Biochemist: The target is a CRP-like cAMP-activated global transcriptional regulator from Spirochaetota: MAGNCAHCARKDAPGSCVAIVPIFSALSPAEIDEIAAITADARFDKGSFVYFAGKEGRKLYIIHQGRVKISRIGGNGKSRVIRILGPGEFFGELSILGNAALSDYAEAVEPCSMCMIDGARLKSIMSKYPSIALKVMEELSIRLSKAESFIEDISLRPAESRLAQAILDLAAGRSEFELSTTKGDFASHLGMTQETLSRKLTLLQSQGLILAKGLRGIKILDEKRLLKAANVEKD

The starting binder is a nanobody, numbered sequentially along its chain: QVQLVESGGGLVQPGGRLRLSCAASGFITDIKFMQWYRQSPGTERELVAAIPMDNPQIDYGDSVKGRFTISRDNAKTTVYLEMNSLKPEDTATYYCSALAKDILYWGRGTQVTVSS

Predicted structure:
Amino acid sequence: MAGNCAHCARKDAPGSCVAIVPIFSALSPAEIDEIAAITADARFDKGSFVYFAGKEGRKLYIIHQGRVKISRIGGNGKSRVIRILGPGEFFGELSILGNAALSDYAEAVEPCSMCMIDGARLKSIMSKYPSIALKVMEELSIRLSKAESFIEDISLRPAESRLAQAILDLAAGRSEFELSTTKGDFASHLGMTQETLSRKLTLLQSQGLILAKGLRGIKILDEKRLLKAANVEKD
Amino acid sequence: QVQLVESGGGLVQPGGRLRLSCAASGFITDIKFMQWYRQSPGTERELVAAIPMDNPQIDYGDSVKGRFTISRDNAKTTVYLEMNSLKPEDTATYYCSALAKDILYWGRGTQVTVSS
């Protein structure tokens, strides 16, 4: 039995699916059973859309396996990646809490399994179990902080600087890593075109700061100089 | 570049049916999905239906589910919207859109009016 995927397929043990969800982590087993009664399972193949912008959004989605890309369409018609979500993370909440149609697209970028909760029932259980509401607010606070940092970055830092910082952040102290998304999605997340990303990667490589390896591999060759590049601001 | 041309709109009585078409041209192999949206004056655009080009996962707006059907031709150059059991609240301008290479393209729209 695979607890992470098996809970999506087994109706006879619905509490096991809910028990591993972070926003429910403070609940007792009996409380987990109550939550399980209001959840439904879903699976999405790579490339499938969980939802499209403009649809009436009435469900919270919680990822058990896979990754989901959240994107929006800008005023010029271009799509922009807002965030990439993985196991344990939720989405769809803004339409529920704001009582509005979905403003983004949600695409499975690899095979996904998820739990879904009706929005009205979610609001009811958050009132009944304040620990759930607190954990949702904690995640929303993190998302707000990241959005504010991104606004600062695009206002104050040139594209090379944003790319250098993103490489350092993704490496997390390692000298080598692989991108978890396509270069197009990575570029969109950084607020630049894929063409601009490619030119800036080539620039950093020609300066001896990084080495591109294969489709998604990046090796840091000079961390000190890369950090310096990351700290350049717009005048 | 992708260009989209809608056709098939018109005036119809309640309970009637219409078929909308959206012909795509240009770099059509870049299209990820195509959609129908609708908008009445003073309202936000509402998703009517979406069809991905590379998989079978079709989605419908809640207000049209069971009454409207989206489909595509074998060449994946045209999408259709079959609208059945039409109601006065279906009156709107219907727009085709397509996502290609991270750009959402729009057609000019076609008017559908459901009135006795």

Structural biologist: All structures and binding effects here are computed, with no experimental test behind them.

Biochemist: The first variant has F33Y, Q57I and D102E. Binder F33 rests on target F49, F52 and Y105; binder Q57 touches target F44 and hydrogen-bonds to S48; binder D102 pairs backbones with target S79. Gain, loss or neutral?

Structural biologist: A predicted loss. No reliable pose emerges, and I can't separate the swaps' effects. The starting design remains the baseline.

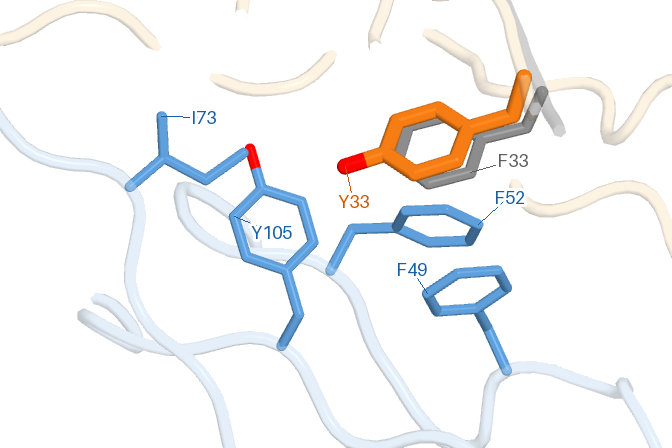
F33Y near target F49, F52, I73 and Y105, with the old side chain gray, the new orange and target residues blue. Only one of the repeated predictions is pictured each time, with dashes for its possible hydrogen bonds; the text counts only contacts that most of the models share.

Biochemist: Consider N55S in CDR2, where the asparagine grazes target G47 and S48. Does it raise, lower or preserve binding?

Structural biologist: It's predicted to preserve it, so the baseline stays. The serine hydrogen-bonds to target S48, while binder Y37 loses its bond to target Y105. Those changes may cancel.

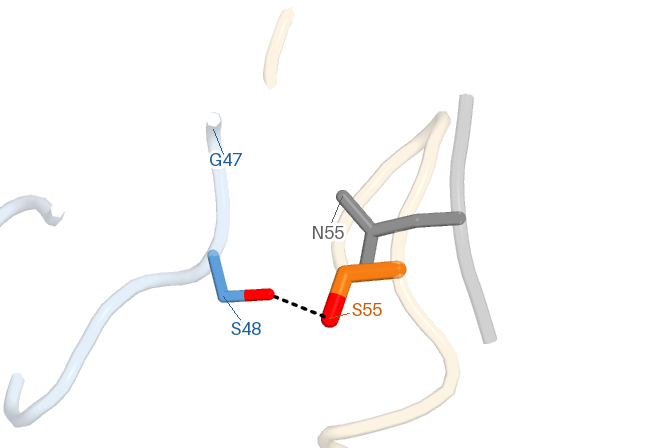
N55S beside target G47 and S48.

Biochemist: What do you expect from F33V, Q35K and D102L? Alongside the aromatic contact and backbone pairing, this changes Q35 in CDR1, which brushes target F52 and Y105.

Structural biologist: Diminished binding is expected, with the placement uncertain. Valine may cover the target's rings poorly, but any of these swaps could contribute.

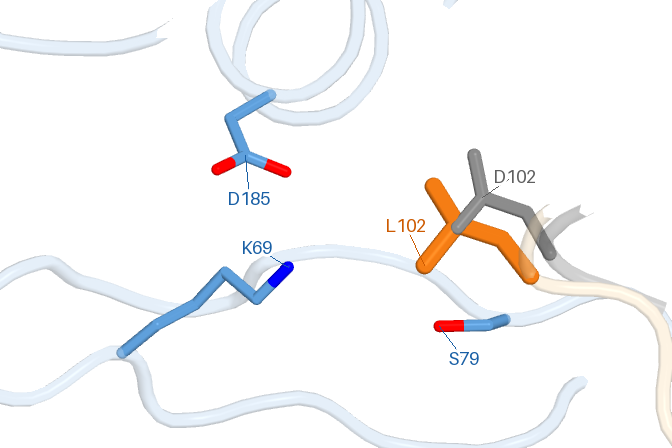
D102L laid onto the baseline pose, near target K69, S79 and D185.

Biochemist: Would I regret ordering F33L alone, replacing the CDR1 ring that lies against target F49, F52 and Y105?

Structural biologist: Probably; predicted binding gets worse, and there's no dependable pose. Leucine is also hydrophobic, which suggests that phenylalanine's flat shape matters against this aromatic patch.

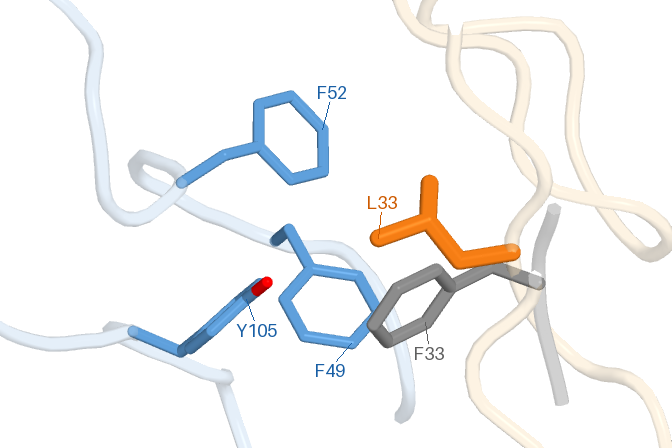
F33L with target F49, F52 and Y105.

Biochemist: Tell me whether D102H affects binding. This CDR3 aspartate shares a backbone hydrogen bond with S79, on a target strand.

Structural biologist: It seems to: modelled binding weakens, and the pose is unresolved. Histidine could make the same backbone bond, so that contact doesn't explain it. Perhaps a negative charge suits the neighbourhood of target K69.

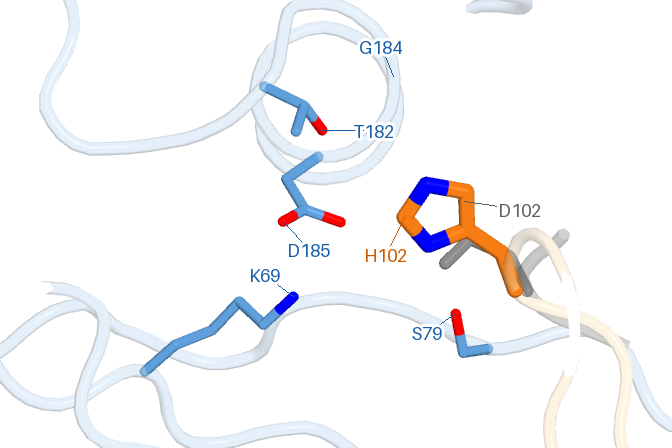
D102H near target K69, S79, T182 and D185.

Biochemist: Were the binder to carry Q35R, where glutamine only skims target F52 and Y105, how would it fare?

Structural biologist: Worse than the baseline, by prediction, with no trustworthy placement. A long, charged arginine may be hard to accommodate beside those rings.

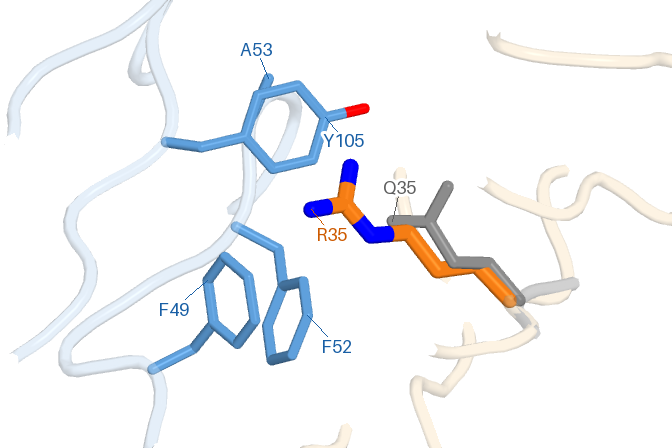
Q35R laid onto the baseline pose, with target F49, F52, A53 and Y105.

Biochemist: Next are F33K, D59Y and I103S. Binder F33 meets the aromatic patch, binder D59 touches target F52 and salt-bridges K55, and binder I103 leans on target K78. Gain, loss or neutral?

Structural biologist: A computed loss, without a clear pose. Putting charge on the patch and removing a salt bridge could both hurt, though neither is isolated here.

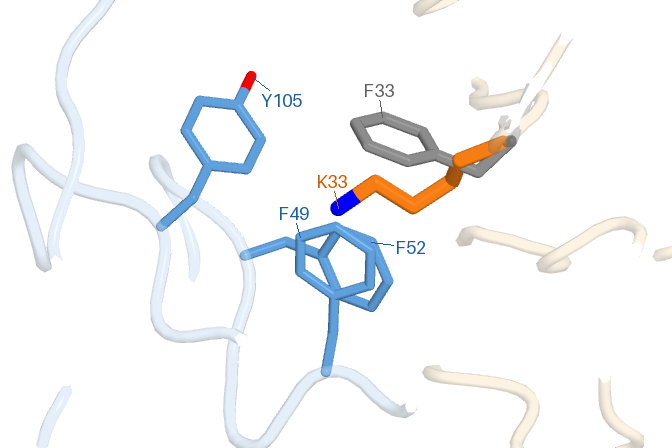
F33K laid onto the baseline pose, with target F49, F52 and Y105.

Biochemist: Consider P52A. This CDR2 proline has no consistent target contact. Does the swap raise, lower or preserve binding?

Structural biologist: It raises predicted binding and becomes the baseline. Alanine makes no steady contact either, so the contacts offer no explanation. Removing proline's backbone constraint may let the loop settle better.

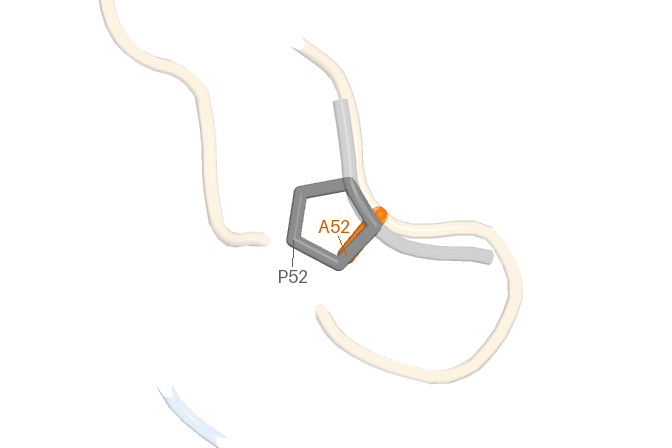
P52A, with no target residue close enough to draw.

Biochemist: What is the expected outcome of I103R? In this baseline, the CDR3 isoleucine only grazes target G77 and K78.

Structural biologist: Binding is expected to be about unchanged, so the swap isn't kept. Arginine hydrogen-bonds to the backbone of target N76 and lies against G77. The cost of ordering its flexible side chain may offset those contacts.

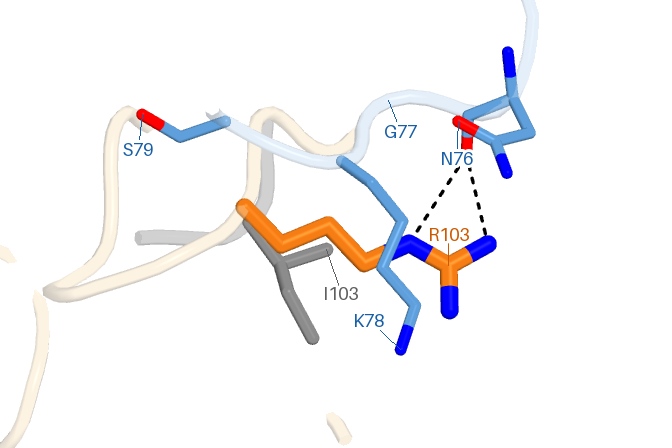
I103R near target N76, G77, K78 and S79, with the old binder laid onto the new pose.

Biochemist: Would I regret ordering F33W, L99Y and I103V? Binder F33 sits on the aromatic patch, while in CDR3, L99 brushes target I73 and I103 brushes target G77 and K78.

Structural biologist: Probably; computed binding gets worse, and the arrangement is uncertain. The larger rings might crowd the interface, but no single swap can be blamed.

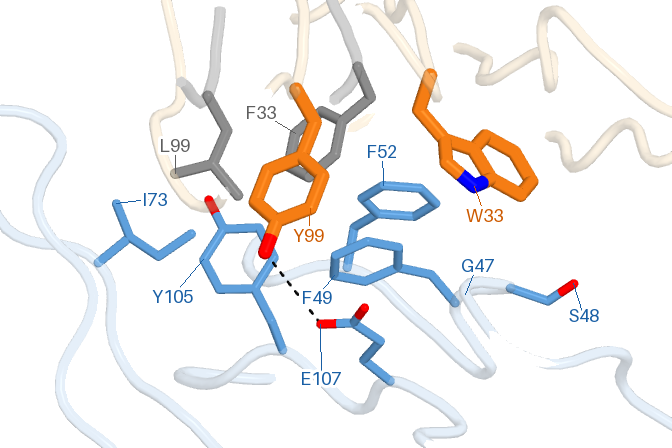
F33W and L99Y amid target F49, F52, I73, Y105 and E107.

Biochemist: Tell me whether K32I, F33L and A50M affect binding. Binder K32 salt-bridges target E107, close to the target's like-charged K69. Binder F33 covers the patch, and binder A50 touches target F52.

Structural biologist: They seem to: predicted binding weakens greatly, with no credible pose. F33L is already unfavorable alone; losing the salt bridge or pushing methionine against target F52 may compound it.

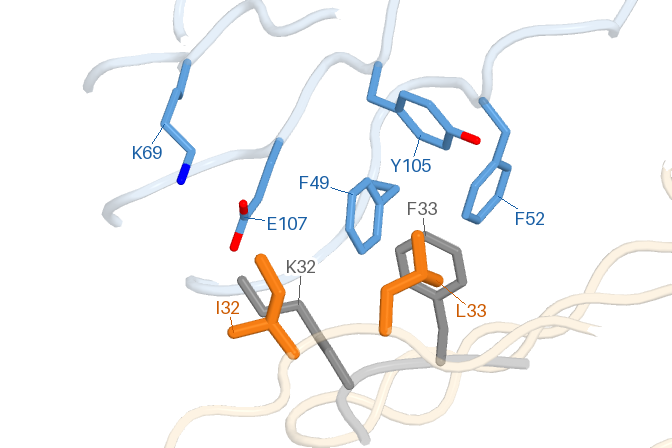
F33L and K32I with target F49, F52, K69, Y105 and E107.

Biochemist: How would the binder fare with Q35E, making an acid of the glutamine that lightly touches target F52 and Y105?

Structural biologist: Worse than the baseline, in the prediction, although glutamate hydrogen-bonds to target Y105. Since arginine also loses, I suspect either charge is costly to shield from water here.

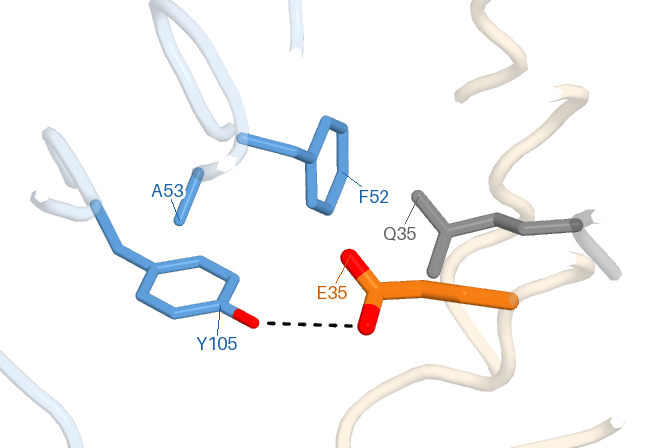
Q35E with target F52, A53 and Y105.

Biochemist: Now D59S, I103T and L104M. Binder D59 contacts target F52 and K55; binder I103 skims target G77 and K78; binder L104 touches target I73 and pairs backbones with G77. Gain, loss or neutral?

Structural biologist: Neutral, as modelled, so the baseline holds. Serine still touches target F52 but loses the K55 salt bridge, and methionine retains leucine's contacts. New hydrogen bonds, from threonine to target K78 and binder Q35 to target Y105, may compensate.

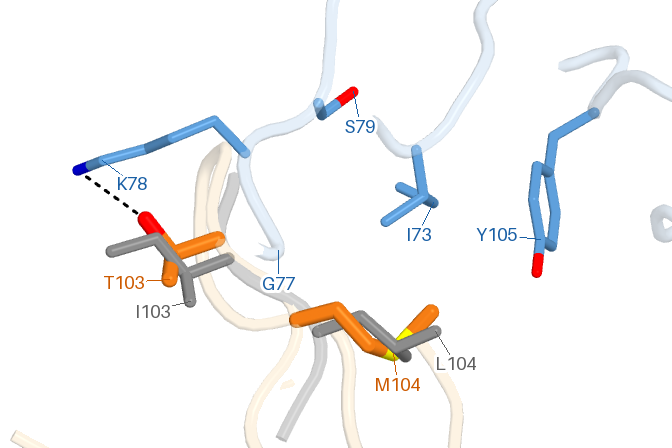
L104M and I103T with target I73, G77, K78, S79 and Y105.

Biochemist: Consider D30S, P56G and I103R. Neither D30 in CDR1 nor P56 in CDR2 has a steady target contact, and binder I103 grazes target G77 and K78. Is binding raised, lowered or preserved?

Structural biologist: Predicted binding rises greatly, making this the baseline. Binder S30 and G56 make no steady contacts. Arginine bonds to the backbone of target N76 and rests against K78 despite their like charges. Binder A52 now meets target F49 and F52, binder Q35 replaces Y37 in bonding to target A53's backbone, and binder Q57 stops packing against target S48.

I103R alone is neutral, so the other swaps appear necessary, at least one of them. Glycine may let CDR2 resettle on the patch, but no variant isolates that.

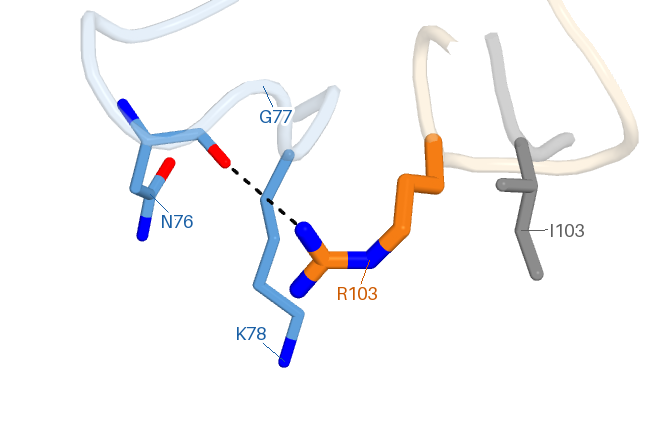
I103R with target N76, G77 and K78.

Biochemist: What do you expect from L104Y? This CDR3 leucine now lies against target I73 and G77, sharing a backbone bond with the latter.

Structural biologist: About the same predicted binding, so leucine stays. Tyrosine keeps all those contacts, suggesting there's room for a ring but little to gain.

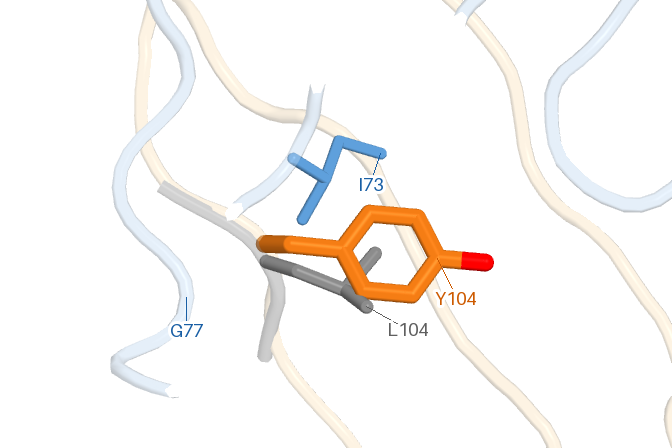
L104Y beside target I73 and G77.

Biochemist: Would I regret ordering A50L, A52V and D59G? All three CDR2 residues touch target F52. Binder A52 also meets target F49, and binder D59 salt-bridges target K55.

Structural biologist: Probably; modelled binding gets worse. Leucine and valine keep the alanines' contacts, but glycine loses the salt bridge and scarcely reaches target F52. Binder F33, Q35 and L47 lose their contacts with target F52, A53 and K55 respectively, and binder D62 approaches the like-charged target E56. Added bulk may displace the binder, though the swaps' effects can't be separated.

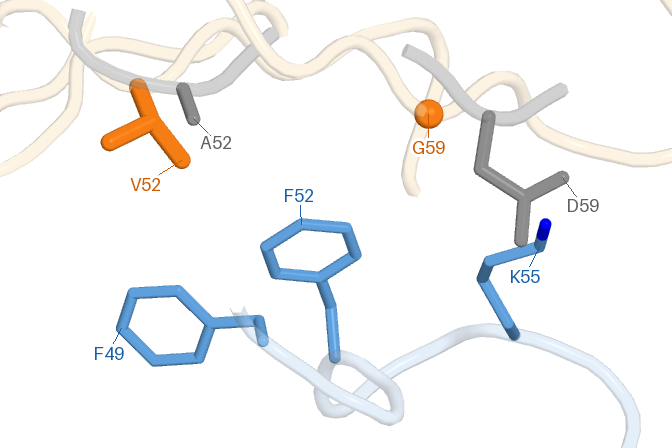
A52V and D59G with target F49, F52 and K55.

Biochemist: Tell me whether L104F affects binding, replacing the leucine against target I73 and G77.

Structural biologist: It doesn't appear to in the prediction, and the baseline stands. Phenylalanine keeps the packing and backbone bond. Binder Y37 regains its bond to target A53, binder L99 leaves target I73, and binder R103's charge is no longer close to target K78. These shifts may balance out.

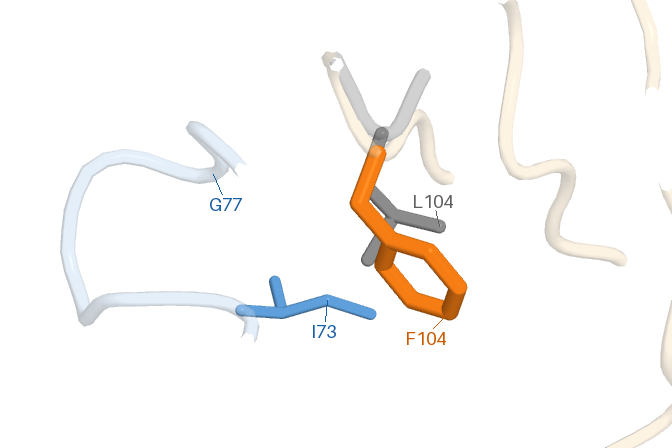
L104F beside target I73 and G77.

Biochemist: Which design is best overall?

Structural biologist: The one carrying D30S, P52A, P56G and I103R, with a confidently modelled interface and far better predicted binding than the start: QVQLVESGGGLVQPGGRLRLSCAASGFITSIKFMQWYRQSPGTERELVAAIAMDNGQIDYGDSVKGRFTISRDNAKTTVYLEMNSLKPEDTATYYCSALAKDRLYWGRGTQVTVSS

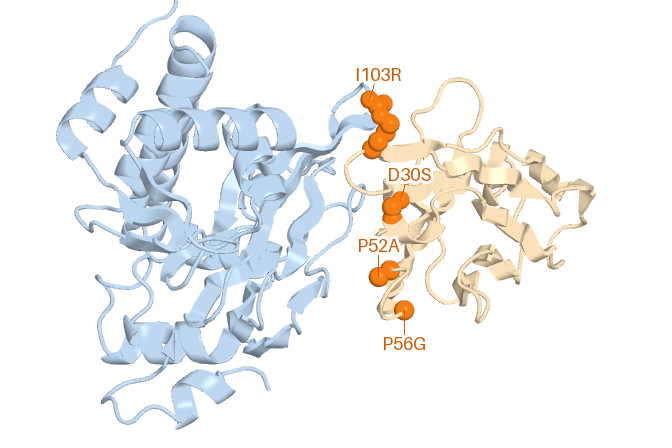
The final complex, with the target pale blue, the binder pale orange and side chains changed from the start as orange spheres.

Biochemist: So what does this target want from a binder?

Structural biologist: The predictions favor phenylalanine at binder position 33, against target F49, F52 and Y105. Every variant replacing it loses, although only leucine is tested alone. Beside it, they favor neutral glutamine at 35 and, less certainly, small alanines at 50 and 52. Both gains involve removing a CDR2 proline, hinting that the loop needs freedom to fit this patch.

In CDR3, binder positions 102 and 104 pair backbones with target S79 and G77. Aspartate is preferred at 102, while 104 accepts several large hydrophobic side chains. Arginine at 103 reaches target N76 but brings no gain alone.

The best model also has salt bridges from binder K32, D59 and D62 to target E107, K55 and R58 respectively, though the one at 59 appears replaceable. Overall, the predictions favor avoiding charge at binder 35, extra bulk against target F52, and replacement of binder F33 or D102.